The target is a carboxymuconolactone decarboxylase family protein from Candidatus Methanoliparum.

Target sequence: MSEINSIFERIKGYYGIIPLIFQTLSRNPDLFEAYFEKSQALIVNSLSSNLSFEEIELISIGAAAALGSEHCLETHIKILKDHDIDKEKVFNAILLGSMIAETSSLSKSLRIFEEVYNRT

Starting minibinder sequence: NKLLAKKKEKLTKKLKKKAEKLIDEVEEQLAEDEEAGVSSGSESARKRKRKLDKLASARLNASPIKMALDDPKYAAPLQKVLERITKAVKKMQ

A model of the two together, with the target as the first chain:
């Protein structure tokens, strides 16, 4: 009980809010703790391999933009805004992620188009 | 996990050292500007923006480490550095 509350305060300090995924998972304390520790290990391992936290957040923004995940996108943009990170970096991360989604969709569609027209 | 704790400690020391050096550079620049009477110029403004960007990045990089640290021996000194960075950012804006 107090362990979960301590983790909530750490999460709120990190994100500024408590993201929905953590609120939902808190009904299952073991799952909540496992998910939180996995995310922490991933962040620490990324930092140890010379990905800065700024780069980690920009990658997350690109992924959220590509997936169309509005809540995740807002959360990660707010983190960078609240830390005074240049908004042009955030804008470009959104554009890059969105371009990957467009390219993926177009590539799949054109492959099917070629397959249909090349059937003999 | 003891390997993860060692990585957190190493990252904390690296971040603290880097941030303190950057803050010293900013404080020196502000003192030089005040002595010379220079408050704005296109080259001086670009130098300030570059240092602001570095300070913002340093502050952001500390957030996951601060959140992960339970040990006040490391958390309290890092918090002091973060407070200095915040003040420096406000002075340069």
């Amino acid at each position: 009980m107090s362990e979960i509350n301590s983790i909530f305060e750490r999460i709120k300090g990190y994100y500024g809010i408590i993201p929905l995924i953590f609120q939902t998972l808190s009904r299952n304390p073991d799952l909540f703790e496992a998910y939180f520790e996995k995310s922490q290990a991933l962040i620490v391992n990324s930092l140890s391999s010379n990905l800065s936290f700024e780069e980690i957040e920009l990658i997350s923004i690109g992924a959220a933009a590509a997936l169309g995940s509005e809540h995740c996108l807002e959360t990660h943009i707010k983190i960078l805004k609240d830390h005074d990170i240049d908004k042009e970096k955030v804008f470009n991360a959104i554009l890059l992620g969105s371009m990957i989604a467009e390219t993926s969709s177009l590539s799949k569609s054109l492959r099917i188009f070629e397959e249909v027209y090349n059937r003999t | 996990n003891k390997l993860l704790a060692k990585k957190k400690e190493k990252l904390t020391k690296k971040l603290k050292k880097k941030a303190e050096k950057l803050i010293d550079e900013v404080e020196e620049q502000l003192a030089e500007d005040e002595e010379a009477g220079v408050s704005s110029g296109s080259e001086s403004a670009r130098k300030r923006k570059r240092k602001l960007d570095k300070l913002a990045s340093a502050r952001l990089n500390a957030s996951p480490i601060k959140m992960a640290l339970d040990d006040p021996k490391y958390a309290a000194p890092l918090q002091k550095v973060l407070e200095r960075i915040t003040k420096a950012v406000k002075k340069m804006q």

All structures and outcomes below are computed predictions rather than measurements, and real binding may differ.

The first variant carries S63K, in binder helix 2, where Ser63 only grazes the target's Tyr14 and His83. The mutation is predicted to be affinity-reducing, and the starting design stays. The variant cannot be placed reliably on the target, so its contacts offer no explanation.

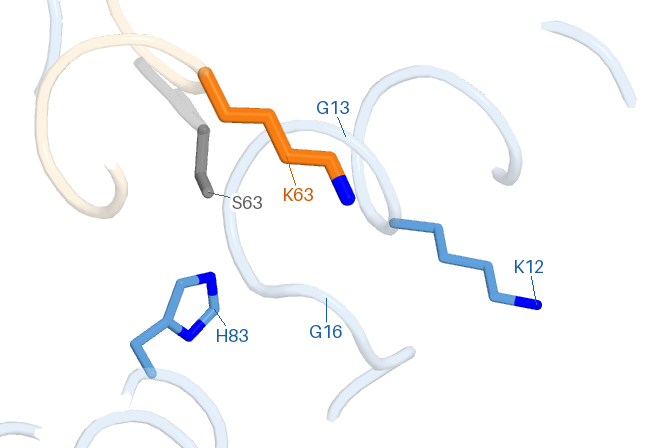
S63K near the target's Gly13 and His83, with the old side chain gray, the new one orange and target residues blue. Here and below, any dashes link polar atoms that lie close in one sampled model; the text counts only contacts that most of the models share.

N61D, P64A and A68L come together in helix 2. Asn61 hydrogen-bonds to the backbone of target Phe53, Pro64 rests on target Tyr14 and Phe53, and Ala68 scarcely reaches target Arg10 and Gln40. Next to the starting design, this variant is predicted to bind better, and it becomes the best design so far. Asp61 and Ala64 preserve the old contacts, while Leu68 lies against Tyr14 and Phe53 and hydrogen-bonds through its backbone to Arg10 and Gln40. Leucine may cover the aromatic patch more fully, and removing proline may relax the helix, but no mutation can be credited alone.

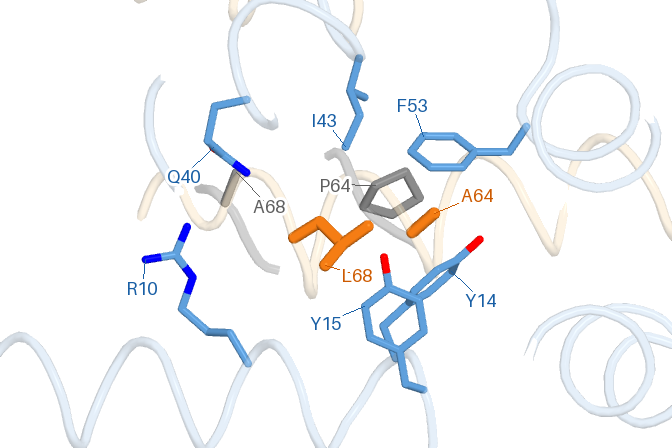
A68L and P64A near target Arg10, Tyr14, Gln40 and Phe53, with the old binder superposed on the new pose.

The next variant combines K8F, K49H and L68V. Lys8 contacts target Gln40 and Val44, Lys49 forms a salt bridge with target Asp86, and Leu68 covers the aromatic patch. Modelled binding drops, and the mutations are discarded. Phe8 keeps Val44 but loses the hydrogen bond to Gln40, His49 loses the bridge, and Val68 trades the aromatic rings for target Gln40 and Ile43. Any of these losses could be responsible.

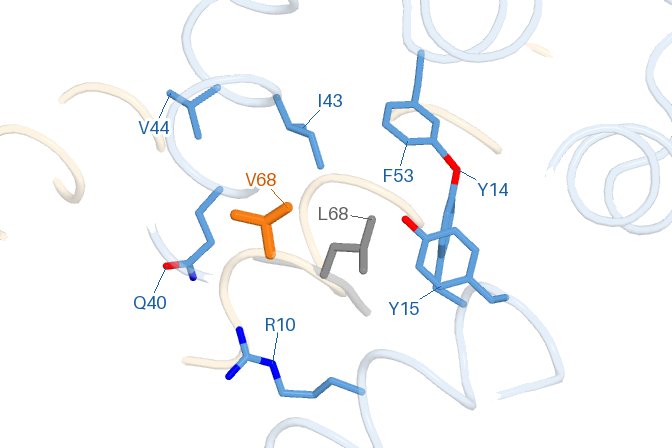
L68V among the target's Tyr14, Gln40, Ile43 and Phe53.

D53S removes a binder carboxylate that lies close to another, on target Asp86. The prediction classes it as roughly affinity-neutral, and it is not kept. Ser53 hydrogen-bonds to target Lys89, but binder Lys49 loses its bridge to Asp86, which may cancel the benefit.

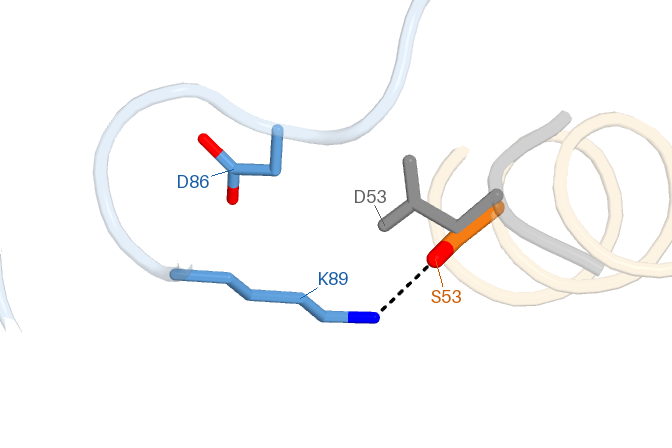
D53S beside the target's Asp86 and Lys89.

K7V alters helix 1, where Lys7 lies against target Val44 and hydrogen-bonds to target Asn45. Compared with the best design so far, the variant is expected to bind far worse and is dropped. Val7 hardly reaches the target, and binder Leu4 and Lys8 also leave Val44. Valine probably lacks both the reach and the polar tip this site rewards.

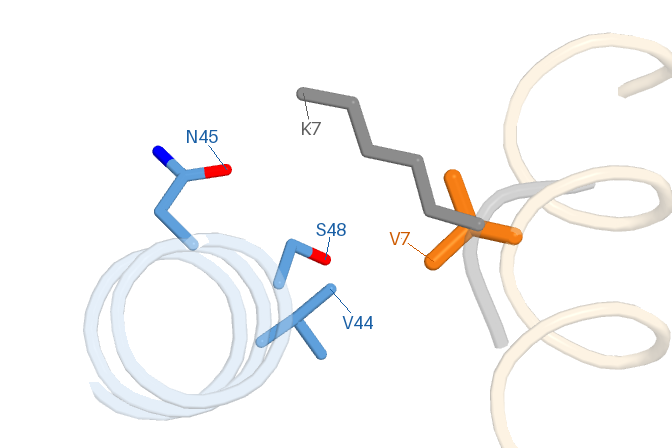
K7V near the target's Val44, Asn45 and Ser48.

K49I, S57G and D70E change three polar contacts: the salt bridges from Lys49 to target Asp86 and from Asp70 to target Arg10, and the hydrogen bond from Ser57 to target Glu54. Predicted binding falls sharply, and none is retained. No dependable arrangement of the complex emerges. Isoleucine and glycine cannot make the old side-chain bonds, but the cause remains unresolved.

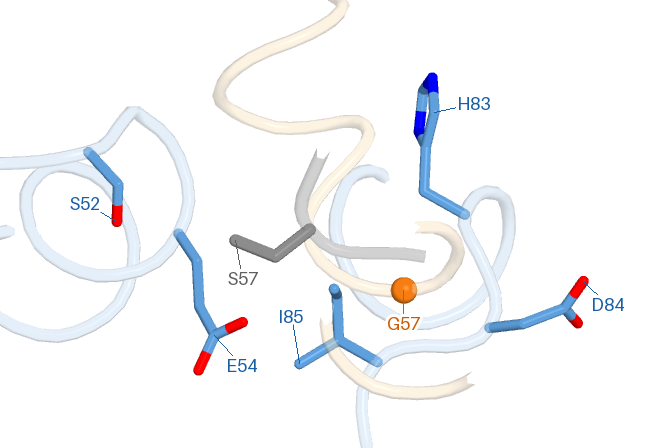
S57G near target Ser52, Glu54 and Ile85, with the variant superposed on the earlier design's pose.

S57D alone replaces the hydroxyl that bonds to target Glu54. It is computed to be strongly affinity-reducing, so Ser57 stays. The binder's placement is again uncertain, though repulsion between neighboring carboxylates is a plausible cause.

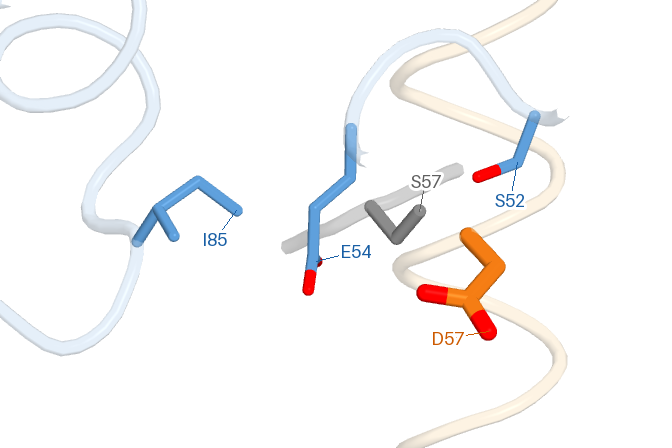
S57D beside the target's Ser52, Glu54 and Ile85.

P77K falls in helix 3, where Pro77 has no lasting contact with the target. Against the best design so far, this variant is predicted to bind better and takes its place. Lys77 lies along target Val44 and hydrogen-bonds to target Asn45. The binder shifts: its Leu4 and Lys7 leave Val44, Leu68 gains target Ile43 and Val44, and Asp61 gains target Ser52. Lysine's hydrocarbon stem and amine tip seem suited to these adjacent nonpolar and polar residues, and losing proline may also help.

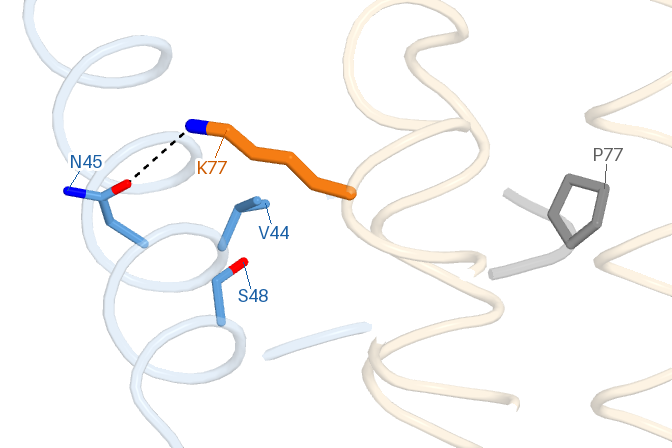
P77K near target Val44, Asn45 and Ser48, with the old binder superposed on the new pose.

A56F enlarges a binder alanine that only brushes target His83, Asp84 and Ile85. Binding drops steeply in the model, and the mutation is rejected. Phe56 meets Asp84, but farther along, binder Met67 loses target Tyr14 and binder Leu68 loses target Val44. The ring may be too bulky to fit without disturbing the rest of helix 2.

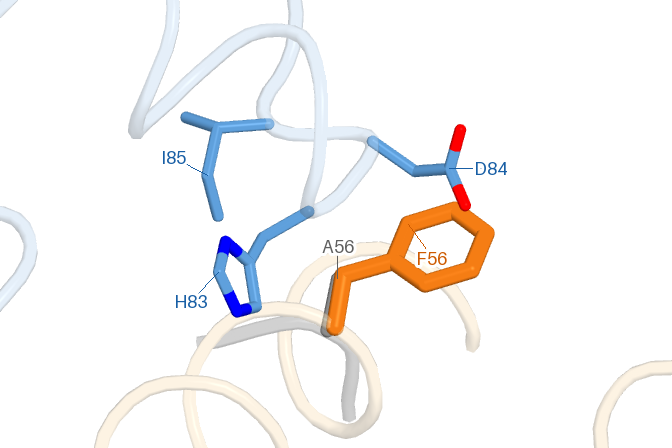
A56F beside the target's His83, Asp84 and Ile85.

D53S returns, now in the design containing Lys77, with binder Asp53 still near the like charge of target Asp86. Its predicted class is again about affinity-neutral, and Asp53 remains. The same exchange appears, a hydrogen bond gained to target Lys89 and a salt bridge lost to Asp86, suggesting that the effects offset each other.

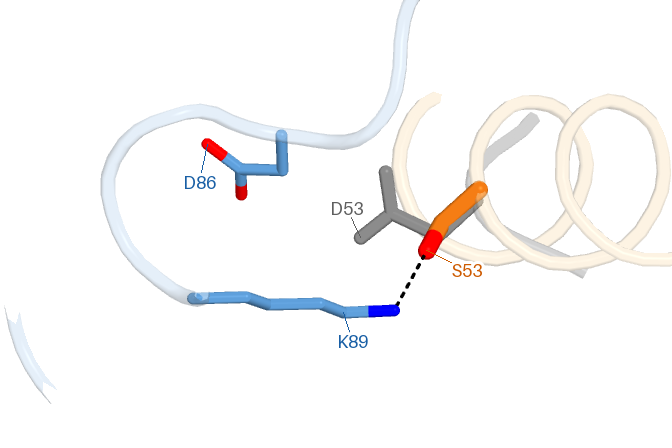
D53S with the target's Asp86 and Lys89.

D70S, D71E and K77P are made together. Asp70 touches target Arg10, the loop residue Asp71 sits near target Glu37, and Lys77 engages target Val44 and Asn45. Beside the best design so far, the variant is predicted to bind far worse and is set aside. Ser70 only skims Arg10, while Glu71 and Pro77 hold no steady contacts. The binder shifts, regaining helix 1 contacts but losing the salt bridge from its Lys73 to Glu37. Undoing P77K likely contributes, although the other mutations may too.

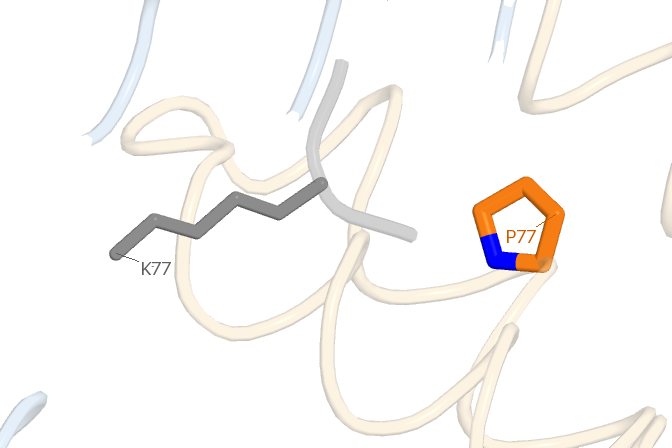
K77P with the old binder superposed on the new pose and no target residue close enough to draw.

A56V and S63K replace two small binder residues: Ala56 lightly touches target His83, Asp84 and Ile85, and Ser63 just reaches His83. Modelled binding rises, making this the best design so far. Val56 now rests against Asp84 and Lys63 against His83, so both plausibly fill gaps, valine without the bulk of phenylalanine. S63K alone was unfavorable in the starting design, so either its effect depends on context or Val56 outweighs it.

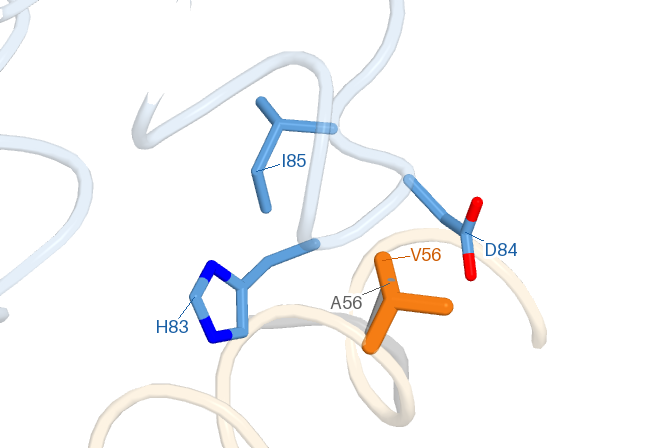
A56V beside the target's His83, Asp84 and Ile85.

K63Y, A64V and K73Q act on binder residues that respectively touch target His83, touch target Phe53 and form a salt bridge with target Glu37. The set is predicted to be affinity-reducing and is not adopted. Tyr63 keeps His83 and adds a hydrogen bond to the backbone of target Gly13, and Val64 keeps Phe53, but Gln73 disengages. The missing bridge, or contacts lost at binder Leu68 and Asp70, may outweigh the new bond.

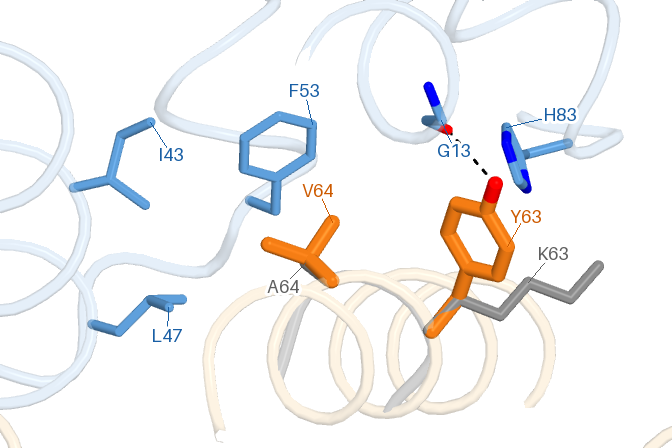
A64V and K63Y near the target's Gly13, Phe53 and His83.

L78A shortens a helix 3 leucine that leans on target Val44. Relative to the best design so far, the variant is expected to bind far worse, and Leu78 is kept. Ala78 makes no lasting contact, and binder Asp70 loses its bridge to target Arg10. Helix 1 gains contacts with Val44, but these apparently cannot replace the leucine's hydrophobic support.

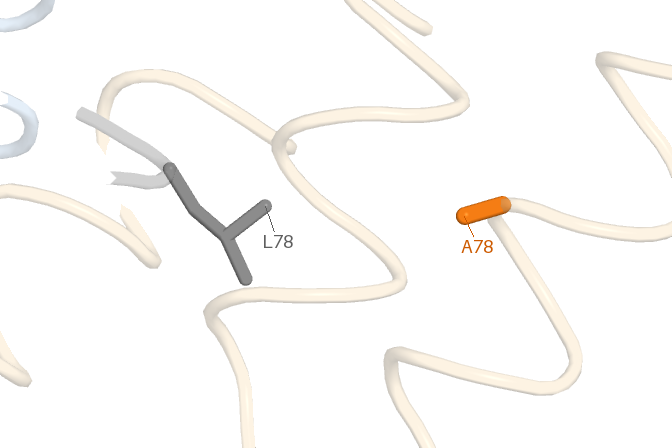
L78A with the old binder superposed on the new pose and no target residue within drawing range.

Another variant joins K49R, L78I and R84F. Lys49 pairs with target Asp86, Leu78 touches target Val44, and binder Arg84 hydrogen-bonds to target Asn50 and the backbone of target Leu47. Computed binding declines, and nothing is carried forward. Arg49 and Ile78 lack steady contacts, and Phe84 only grazes Asn50. Even conservative replacements seem to spoil the local geometry, and a phenyl ring cannot supply arginine's hydrogen bonds, though each mutation's share is unknown.

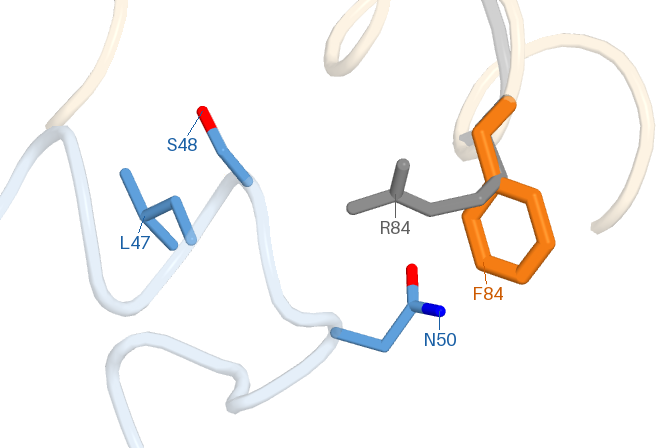
R84F near the target's Leu47, Ser48 and Asn50.

L68E puts a charge where binder Leu68 nestles among target Tyr14, Gln40, Ile43 and Val44. The prediction is strongly affinity-reducing, and leucine stays. Glu68 keeps those neighbors, hydrogen-bonds to Tyr14 and Gln40, and forms a salt bridge with target Arg10, which binder Asp70 gives up. The bridge is thus only transferred, and stripping water from a carboxylate in this largely nonpolar site probably costs more than the new bonds return.

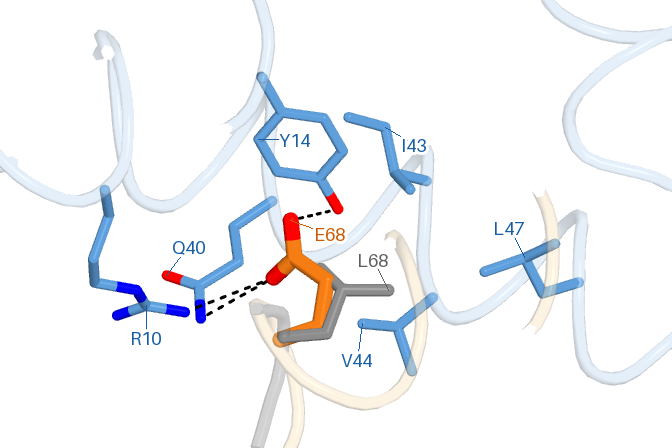
L68E among the target's Arg10, Tyr14, Gln40, Ile43 and Val44.

D61V and R84L make two polar binder positions hydrophobic. Asp61 touches target Ser52 and bonds to the backbone of target Phe53, while Arg84 bonds to target Leu47 and Asn50. Next to the best design so far, this variant is modelled to bind far worse and is discarded. The binder shifts, Val61 retains only Ser52, and Leu84 scarcely meets Asn50. The lost hydrogen bonds likely helped fix its position, but the two sites cannot be weighed separately.

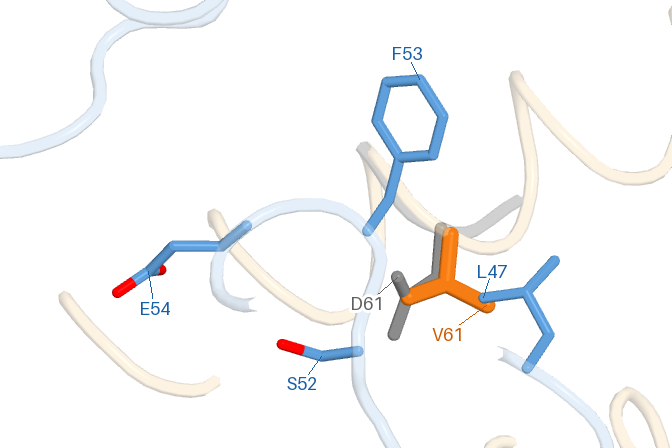
D61V near the target's Ser52, Phe53 and Glu54.

K73G and Y74F change neighbors in helix 3. Lys73 pairs with target Glu37, and Tyr74 lies across target Gln40, Ala41 and Val44, hydrogen-bonding to the Ala41 backbone. Predicted binding drops heavily, and neither is kept. Both new residues lack stable contacts, the binder moves, and its Leu68 loses target Tyr14. The missing charge, the missing hydroxyl and glycine's tendency to loosen helices could each contribute.

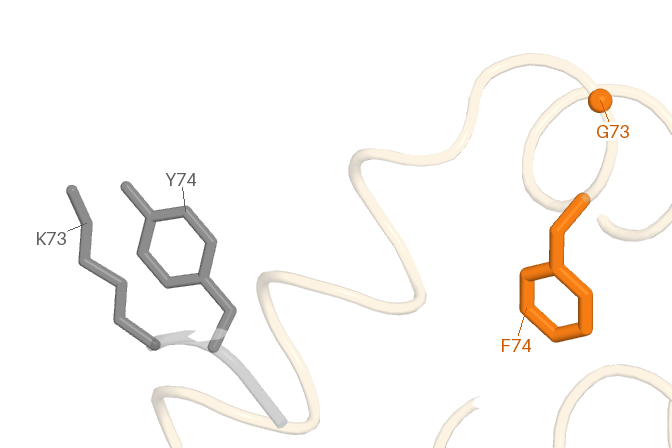
Y74F and K73G with the old binder superposed on the new pose and no target residue near enough to draw.

The best design overall carries A56V, N61D, S63K, P64A, A68L and P77K. It is predicted to bind far better than the starting design, with a confidently modelled interface.

Final sequence: NKLLAKKKEKLTKKLKKKAEKLIDEVEEQLAEDEEAGVSSGSESARKRKRKLDKLVSARLDAKAIKMLLDDPKYAAKLQKVLERITKAVKKMQ

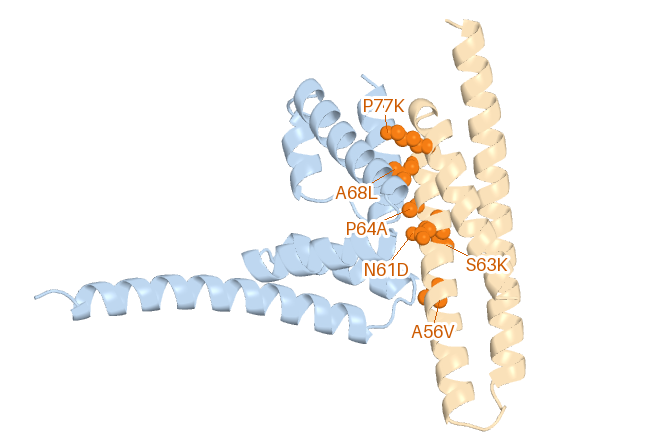
The whole final complex, with the target pale blue, the binder pale orange and side chains that differ from the start as orange spheres.

The predictions favor a binder whose helices 2 and 3 cover the target's nonpolar surface around Tyr14, Ile43, Val44, Leu47 and Phe53. Binder Leu60, Ala64, Met67, Leu68, Tyr74, Leu78 and Val81 provide that cover, and single mutations most directly support leucine at 68 and 78. Around this center, the predictions favor a small hydroxyl at 57 for target Glu54 and a lysine at 77 spanning target Val44 and Asn45.

Evidence from combined mutations is less direct. It supports a hydrogen-bond acceptor at binder position 61 for the target's Phe53 backbone, tyrosine at 74 for its Ala41 backbone, and arginine at 84 for its Leu47 and Asn50. Binder Val56 and Lys63 are favored as a pair beside target Asp84 and His83. Salt bridges complete the modelled interface, joining binder Lys49, Arg59, Asp70 and Lys73 to target Asp86, Asp84, Arg10 and Glu37, respectively.

The predictions disfavor a carboxylate at binder position 57 or 68, a bulky ring at 56, a shortened side chain at 78, and exchanging hydrogen-bonding groups for nonpolar ones. On this target, a new contact seems to help only when it outweighs what the rest of the interface gives up.